Designing a nanobody against hydrogenase expression protein HupH

Target, HupH from Pseudomonadota: MVKLRIISPHYTEESTEVEDLKTYIRLFKKDGLDISHTAIETGPASIECELDQALATPGTIREVARAANEGIDVAVVACFGDPGVAASREVVRIPVLGPGQTSMYVASLLGHKFSVVTVVETVRPLIENLARQAAIIDKLASIRVINIPVMELGADVAVLNDALAREAAAAVREDHADAIVLGCTGFLGSAEAVTAKLASQDIRVPVIDPLPATIAIARALSELGLTHGPHAYRCDPDKPTRGYDTLIDTLRR

Starting nanobody, numbered sequentially along the chain: QVQLQESGGGLVQAGGSLRLSCAASGSNKKIRFAGWYRQAPGKEREQVAGIMRFGFTEYADSVKGRFTISRDNDTVYLQMNSLKPEDTAVYYCAALFGDPEDWIWLKFYWGQGTQVTVSS

Folding the sequences together gives this model.
């Protein structure tokens, strides 16, 4: 039994994104996989810019540490920006994955070039920086935006899927993408509709739903007994820190 | 040879209901996405409803609250309630077949269509 924790790096639990995630967890039952979910207690309502990313990071690290303390086998941070993922690897020994890096690596296995379709322009620098940090920027054909804010994604699913398909088609036709990554975990459940809309236009490329793809890889790492290398992912546990007592207490057990 | 066969069309008075069915045959692959589309004379074909794996659905604005898409294994349904004369069209089902791990072999197929006529 692989115990997997999904961590929402925003405090809003009443959003359509979180409801879709909870629905997905209830419907996604497989032998040997036990999925649980939590959200950070303090931080932003949603992540759409660098400031939001920074504010989400301390709470995300805390929830990863809690997961490890509770005997969770692998943690997944449910945000394409991967907030706190690398830092969390320094404080736990379980695998910690984010859908941004993971889904882009998956895309790089499937296409010569891939494009990311995401929500709004202020997310673009986050995605570019993530691709550079993952050393896969050379396979990124483009980043396209649908101009629908994260908190509004659930208002009309048909409008969302049409916008995603429109930008995905443009990425293939104009930017030469061989694979599409849906660059927000708020797009959960849309990949197959987008794939069908592209197929109706004779466009046949993989469309990657980042969160399901990350869950699959996270499970594989745990089943293989693999985790992050301890030489780069470590931090001095005794270094003094001010103003983060709740976080530090959690890291100390 | 994959075939999609629509049934359940016909003539109905405004305010009435019809249930369309789409039976898939000739494939050992799973339906990844299924949709209902319609085309009125002189109009472009438009998607009216779609259903994804895991039960997520989408609807055109013009049919929200009146139409319901559902599926049972290899059969896809469209329940159409409170029908209006402007719903008159040929209705087509379409489906994308393939297992989740079978991205290269995904196939998108169209049905032959069934006429729905709503009299005023």
């Amino acid at each position: 039994m692989v115990k997997l924790r999904i961590i929402s790096p925003h405090y809003t639990e009443e959003s359509t994104e979180v409801e879709d995630l909870k629905t997905y967890i209830r419907l996604f039952k497989k032998d040997g996989l036990d999925i649980s979910h939590t959200a950070i207690e303090t931080g932003p309502a949603s992540i759409e810019c660098e400031l939001d990313q920074a504010l989400a990071t301390p709470g995300t690290i805390r929830e990863v540490a809690r997961a490890a303390n509770e005997g969770i086998d692998v943690a997944v941070v449910a945000c394409f920006g991967d907030p706190g993922v690398a830092a969390s690897r320094e404080v736990v020994r379980i695998p910690v994955l984010g859908p941004g890096q993971t889904s882009m690596y998956v895309a790089s296995l499937l296409g010569h070039k891939f494009s990311v379709v995401t929500v709004v322009e202020t997310v673009r620098p986050l995605i570019e920086n993530l691709a550079r940090q993952a050393a896969i920027i050379d396979k990124l054909a483009s980043i396209r935006v649908i101009n629908i804010p994260v908190m509004e994604l659930g208002a009309d699913v048909a409008v969302l899927n049409d916008a995603l398909a429109r930008e995905a088609a443009a990425a293939v036709r104009e930017d030469h993408a061989d694979a599409i990554v849906l660059g927000c975990t708020g797009f959960l459940g849309s990949a197959e509709a987008v794939t069908a809309k592209l197929a109706s236009q004779d466009i046949r490329v993989p469309v990657i739903d980042p969160l399901p793809a990350t869950i699959a890889i996270a499970r594989a790492l745990s089943e293989l007994g693999l985790t992050h290398g301890p030489h780069a992912y470590r931090c001095d546990p005794d270094k003094p820190t001010r103003g983060y007592d709740t976080l530090i207490d959690t890291l100390r057990r | 040879q994959v075939q999609l066969q629509e049934s359940g069309g016909g003539l109905v008075q405004a305010g009435g209901s019809l249930r369309l069915s789409c039976a898939a045959s000739g494939s050992n692959k799973k339906i990844r996405f299924a949709g209902w589309y319609r085309q009125a004379p002189g109009k472009e074909r438009e998607q009216v409803a779609g259903i994804m794996r895991f039960g997520f659905t989408e609807y055109a604005d013009s049919v929200k609250g009146r139409f319901t898409i559902s599926r049972d294994n290899d059969t896809v349904y469209l329940q159409m309630n409170s029908l209006k004369p402007e719903d008159t069209a040929v209705y087509y089902c379409a489906a994308l077949f393939g297992d989740p791990e079978d991205w290269i072999w995904l196939k998108f197929y169209w049905g032959q269509g069934t006429q729905v006529t709503v009299s005023s």

All structures and outcomes here are computed, with each swap's effect judged from a predicted interface rather than measured.

Problem: What does F33S/L106P do to the starting nanobody, the first incumbent?

Solution: It is predicted to be very damaging. Binder F33, in CDR1, rests on the target's helical E192, A193 and A196, while L106, in CDR3, makes a backbone hydrogen bond to target R204. The variant has no reliable pose. Serine removes a broad ring and proline constrains the backbone, so either could be responsible.

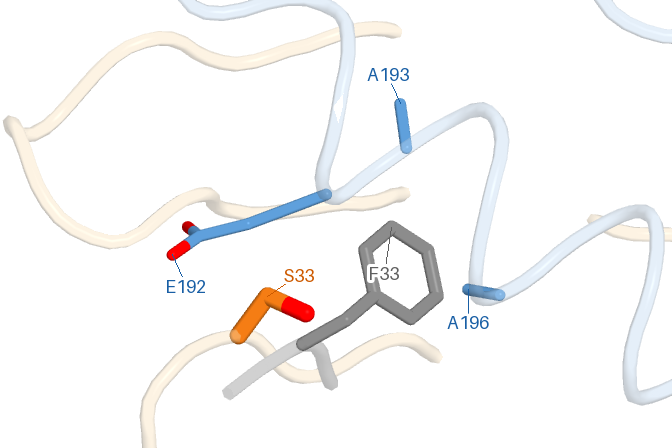
F33S beside target E192, A193 and A196, with the old side chain gray, the new one orange and target residues blue. Here and below, any dashes link polar atoms that lie close in one sampled model; only those that persist from model to model count as bonds in the text.

Problem: How does R53D, in CDR2, fare?

Solution: Predicted binding is greatly reduced. Binder R53 lies against target E192, and with aspartate the nanobody cannot be placed confidently. Repulsion between two neighbouring acids is a plausible cause.

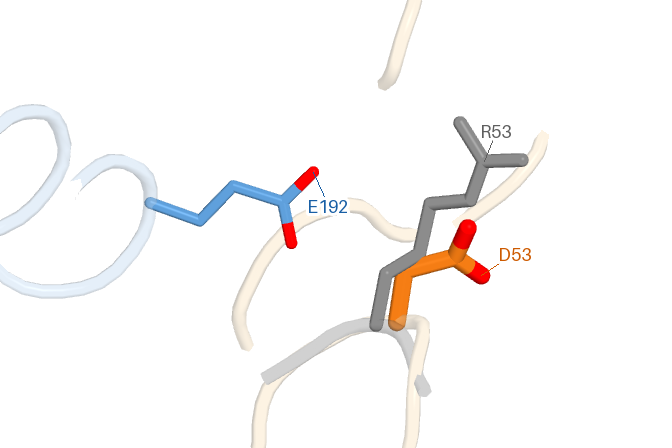
R53D near target E192, with the variant laid onto the earlier pose.

Problem: What comes of F56I, also in CDR2?

Solution: It is inferior by the score. Binder F56 sits against target D20 and G189, and the variant's placement is uncertain. Glycine leaves backbone exposed, which a flat ring may cover better than branched isoleucine.

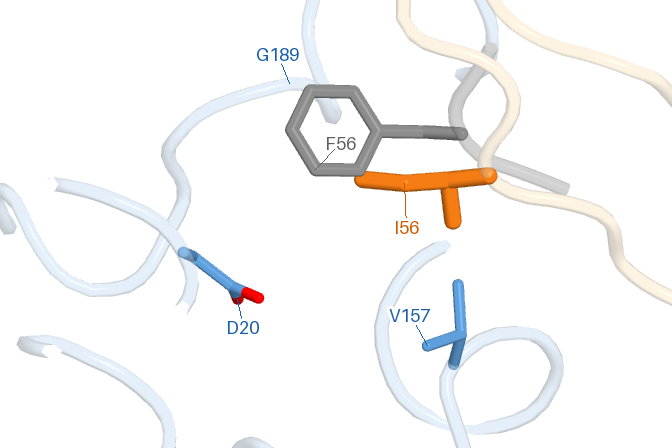
F56I with target D20, V157 and G189.

Problem: What about R53K/L106R?

Solution: The pair badly underperforms in silico, leaving no dependable pose. Lysine keeps the charge of binder R53 beside target E192, but the new arginine puts a positive charge where L106 bonds to target R204. That may be unfavorable, though neither swap is isolated.

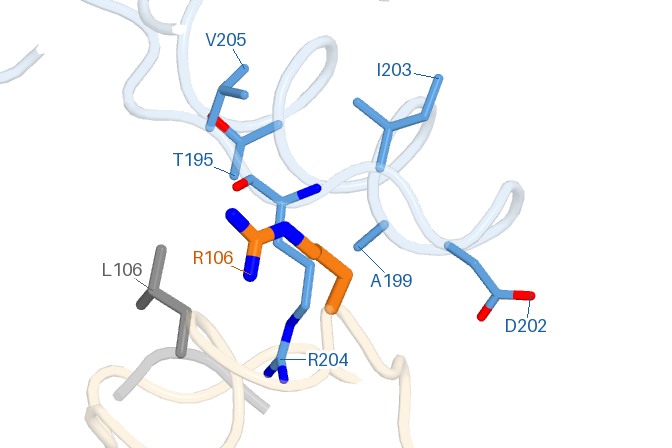
L106R near target T195, A199 and R204, with the variant laid onto the earlier pose.

Problem: How does F54H/L96R compare with the incumbent?

Solution: It is predicted to bind much more weakly. Binder F54, in CDR2, meets target Y24, and L96, in CDR3, lies on target T195 and A196. No trustworthy pose remains. Both swaps make a hydrophobic contact more polar, and arginine may also crowd the helix.

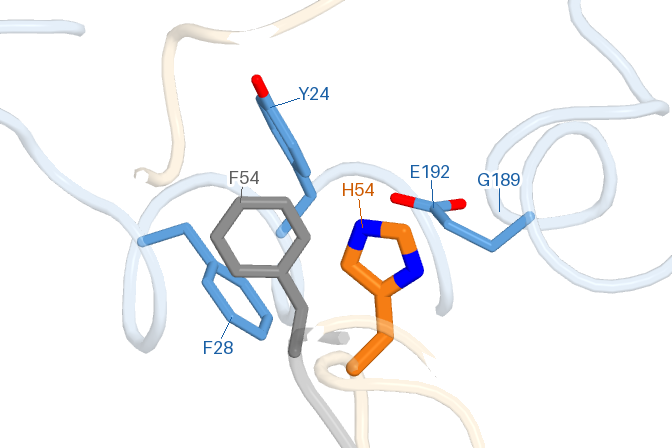
F54H among target Y24, F28, G189 and E192.

Problem: What is the effect of R32G, in CDR1?

Solution: Predicted binding is reduced. Binder R32 leans on target E192, whereas the glycine variant finds no clear placement. Losing a long, positive side chain beside an acid probably matters, and glycine may loosen the loop too.

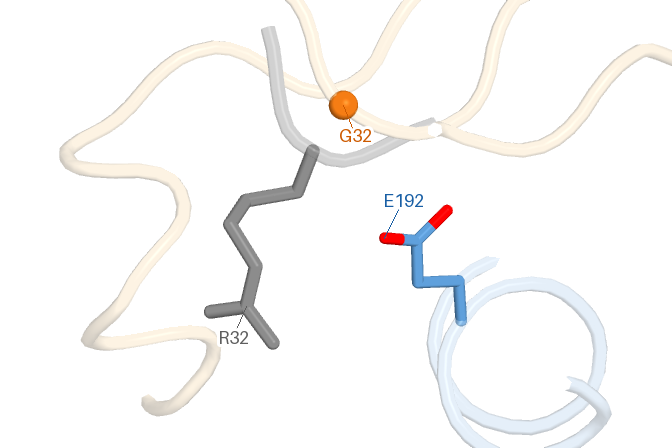
R32G next to target E192.

Problem: How does F56Y/F108Y perform?

Solution: It is far inferior by the score. Binder F56 touches target D20 and G189, while F108, in CDR3, covers target A196, A199 and S200. The new pose is unreliable. Each ring gains only a hydroxyl, which can be costly to bury without a partner, but the trial cannot show which position suffers.

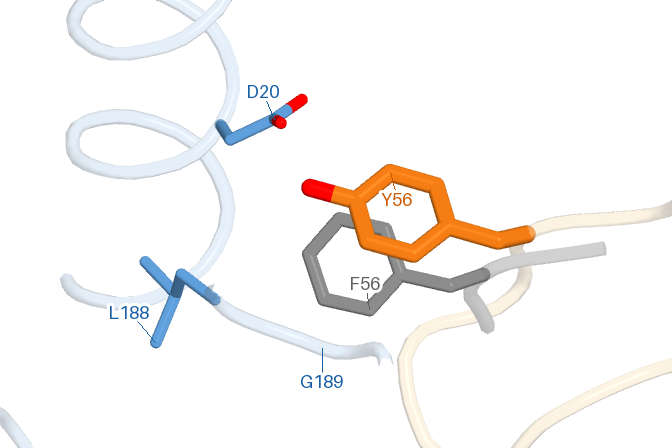
F56Y with target D20, L188 and G189.

Problem: And R32G/F108W?

Solution: This pair is predicted to be damaging, with the pose again unresolved. Glycine removes binder R32's side chain from target E192, and tryptophan enlarges the ring that sat over target A196, A199 and S200. R32G alone is also a plain loss, so we learn only that tryptophan does not rescue it.

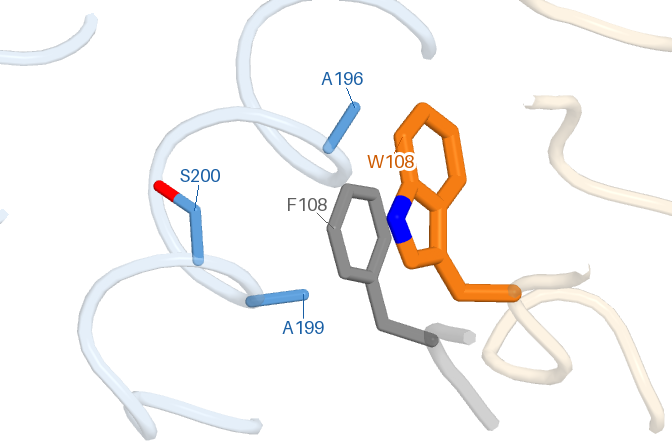
F108W beside target A196, A199 and S200.

Problem: What happens with F56V?

Solution: It underperforms in silico. The binder's ring against target D20 and G189 gives way to a short, branched side chain, and no convincing pose emerges. Together with F56I, this suggests that hydrophobicity alone is not enough here.

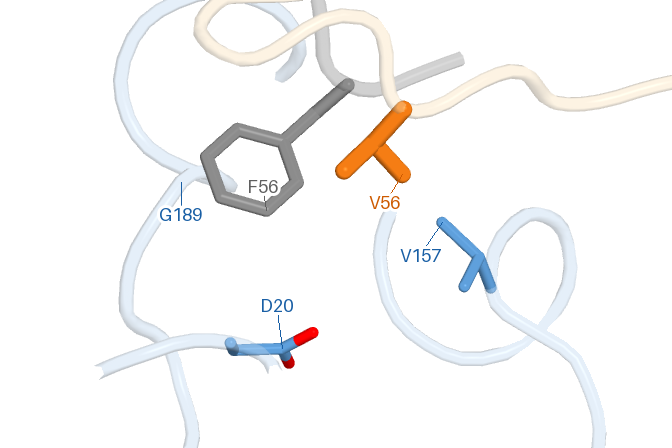
F56V near target D20, V157 and G189.

Problem: Where does R32A/M52F land?

Solution: It is predicted to bind far more weakly, and its placement is doubtful. Alanine strips the charge from binder R32 beside target E192. Binder M52, in CDR2, fits against target E192 and A193, where a rigid ring might sit less easily than flexible methionine. The two effects cannot be separated.

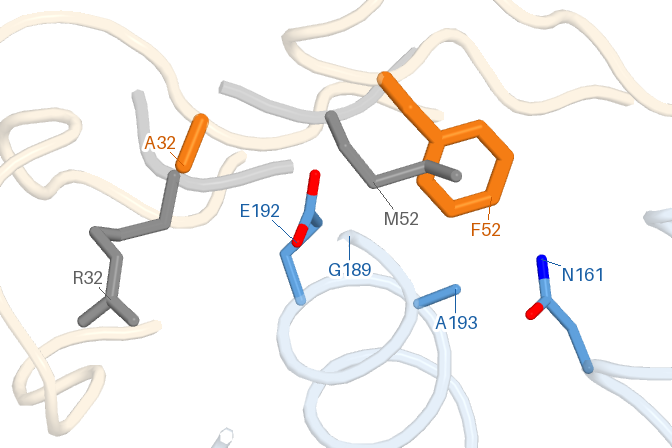
M52F and R32A with target N161, G189, E192 and A193.

Problem: What does R53S/P100L bring?

Solution: Predicted binding is improved. Where binder R53 merely rested against target E192, S53 makes two hydrogen bonds to it, one involving backbone. In CDR3, P100 had no lasting contact, but L100 reaches target F28. Binder M52 loses its contact with E192. The new bonds, the hydrophobic contact or both could explain the gain. This variant becomes the incumbent.

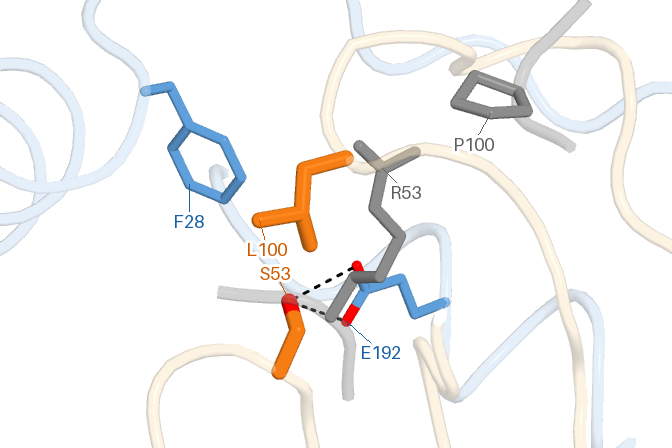
R53S and P100L with target E192 and F28.

Problem: How does N28D/F33Y fare against that incumbent?

Solution: It outperforms it in silico. Binder position 28, in CDR1, has no stable target contact before or after, and Y33 covers target E192, A193 and A196 just as F33 did. The contacts therefore do not explain the gain. Both swaps are carried forward.

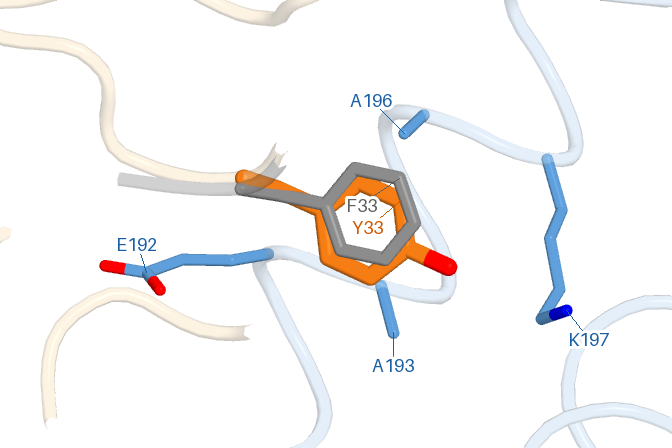
F33Y over target E192, A193, A196 and K197.

Problem: What follows from L100I/F108W?

Solution: It is predicted to be severely damaging. Binder L100 only grazes target F28 in the incumbent, and I100 makes no consistent contact. W108 keeps target A196 but loses A199 and S200, and the binder's framework W110 also loses S200. The larger ring may fit this helix poorly, although isoleucine could share the blame. The incumbent stands.

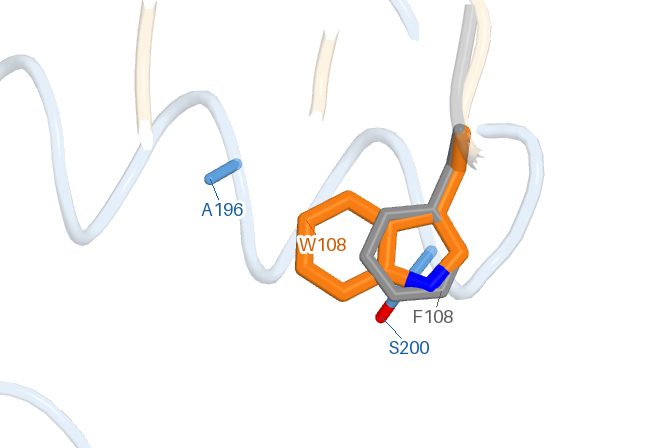
F108W by target A196 and S200, with the old binder laid onto the new pose.

Problem: What does K107D, in CDR3, do?

Solution: It is predicted to be advantageous and joins the incumbent. Neither lysine nor aspartate at this binder position holds a contact with the target, so the contacts offer no explanation. The charge reversal might act through loop shape or longer-range electrostatics.

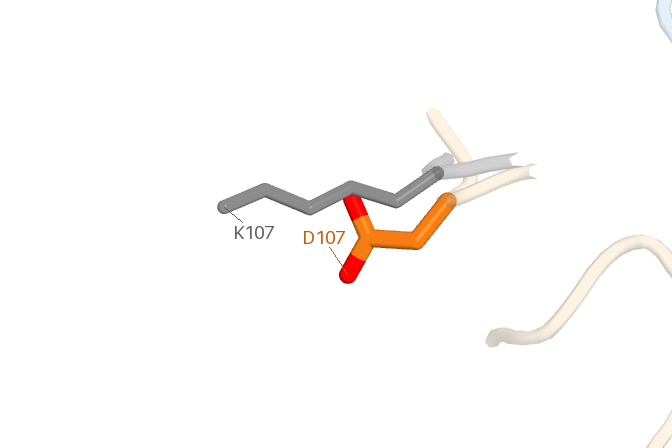
K107D, with no target residue close enough to be drawn.

The best design overall carries N28D/F33Y/R53S/P100L/K107D. It is far superior to the start by the score, though its predicted interface is only moderately confident.

Final nanobody: QVQLQESGGGLVQAGGSLRLSCAASGSDKKIRYAGWYRQAPGKEREQVAGIMSFGFTEYADSVKGRFTISRDNDTVYLQMNSLKPEDTAVYYCAALFGDLEDWIWLDFYWGQGTQVTVSS

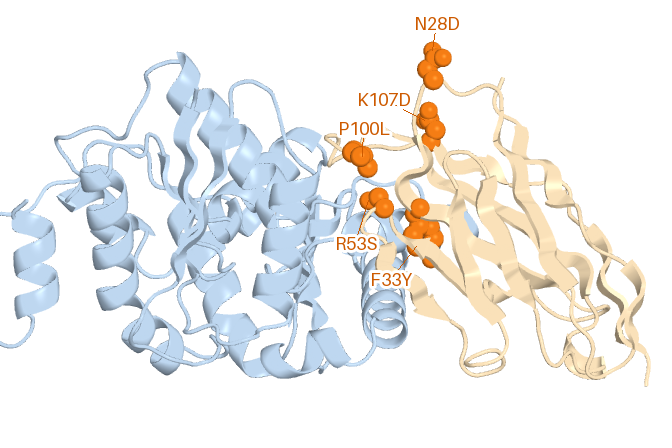
The final complex, with the target pale blue, the binder pale orange and side chains that differ from the start as orange spheres.

The predictions favor a binder that covers the target helix from E192 to S200. Its alanines suit hydrophobic side chains: binder Y33, M52, L96 and F108, with Y37 and W110 beside target S200. Target E192 takes a salt bridge from binder R32 and hydrogen bonds from S53. Binder E58 pairs with target K197 and N161, Q47 with K197, and K64 with D156, though no trial tests these links. Further out, binder F54 meets target Y24 and L27, F56 meets D20, and W103 meets P212 and A213.

On the binder, the predictions favor aspartate over lysine at 107, and argue against aspartate at 53, glycine at 32 and branched aliphatic residues at 56. Evidence from paired swaps, which is less certain, also discourages serine at 33, a ring at 52, more polar residues at 54 and 96, proline or arginine at 106, and larger rings at 108.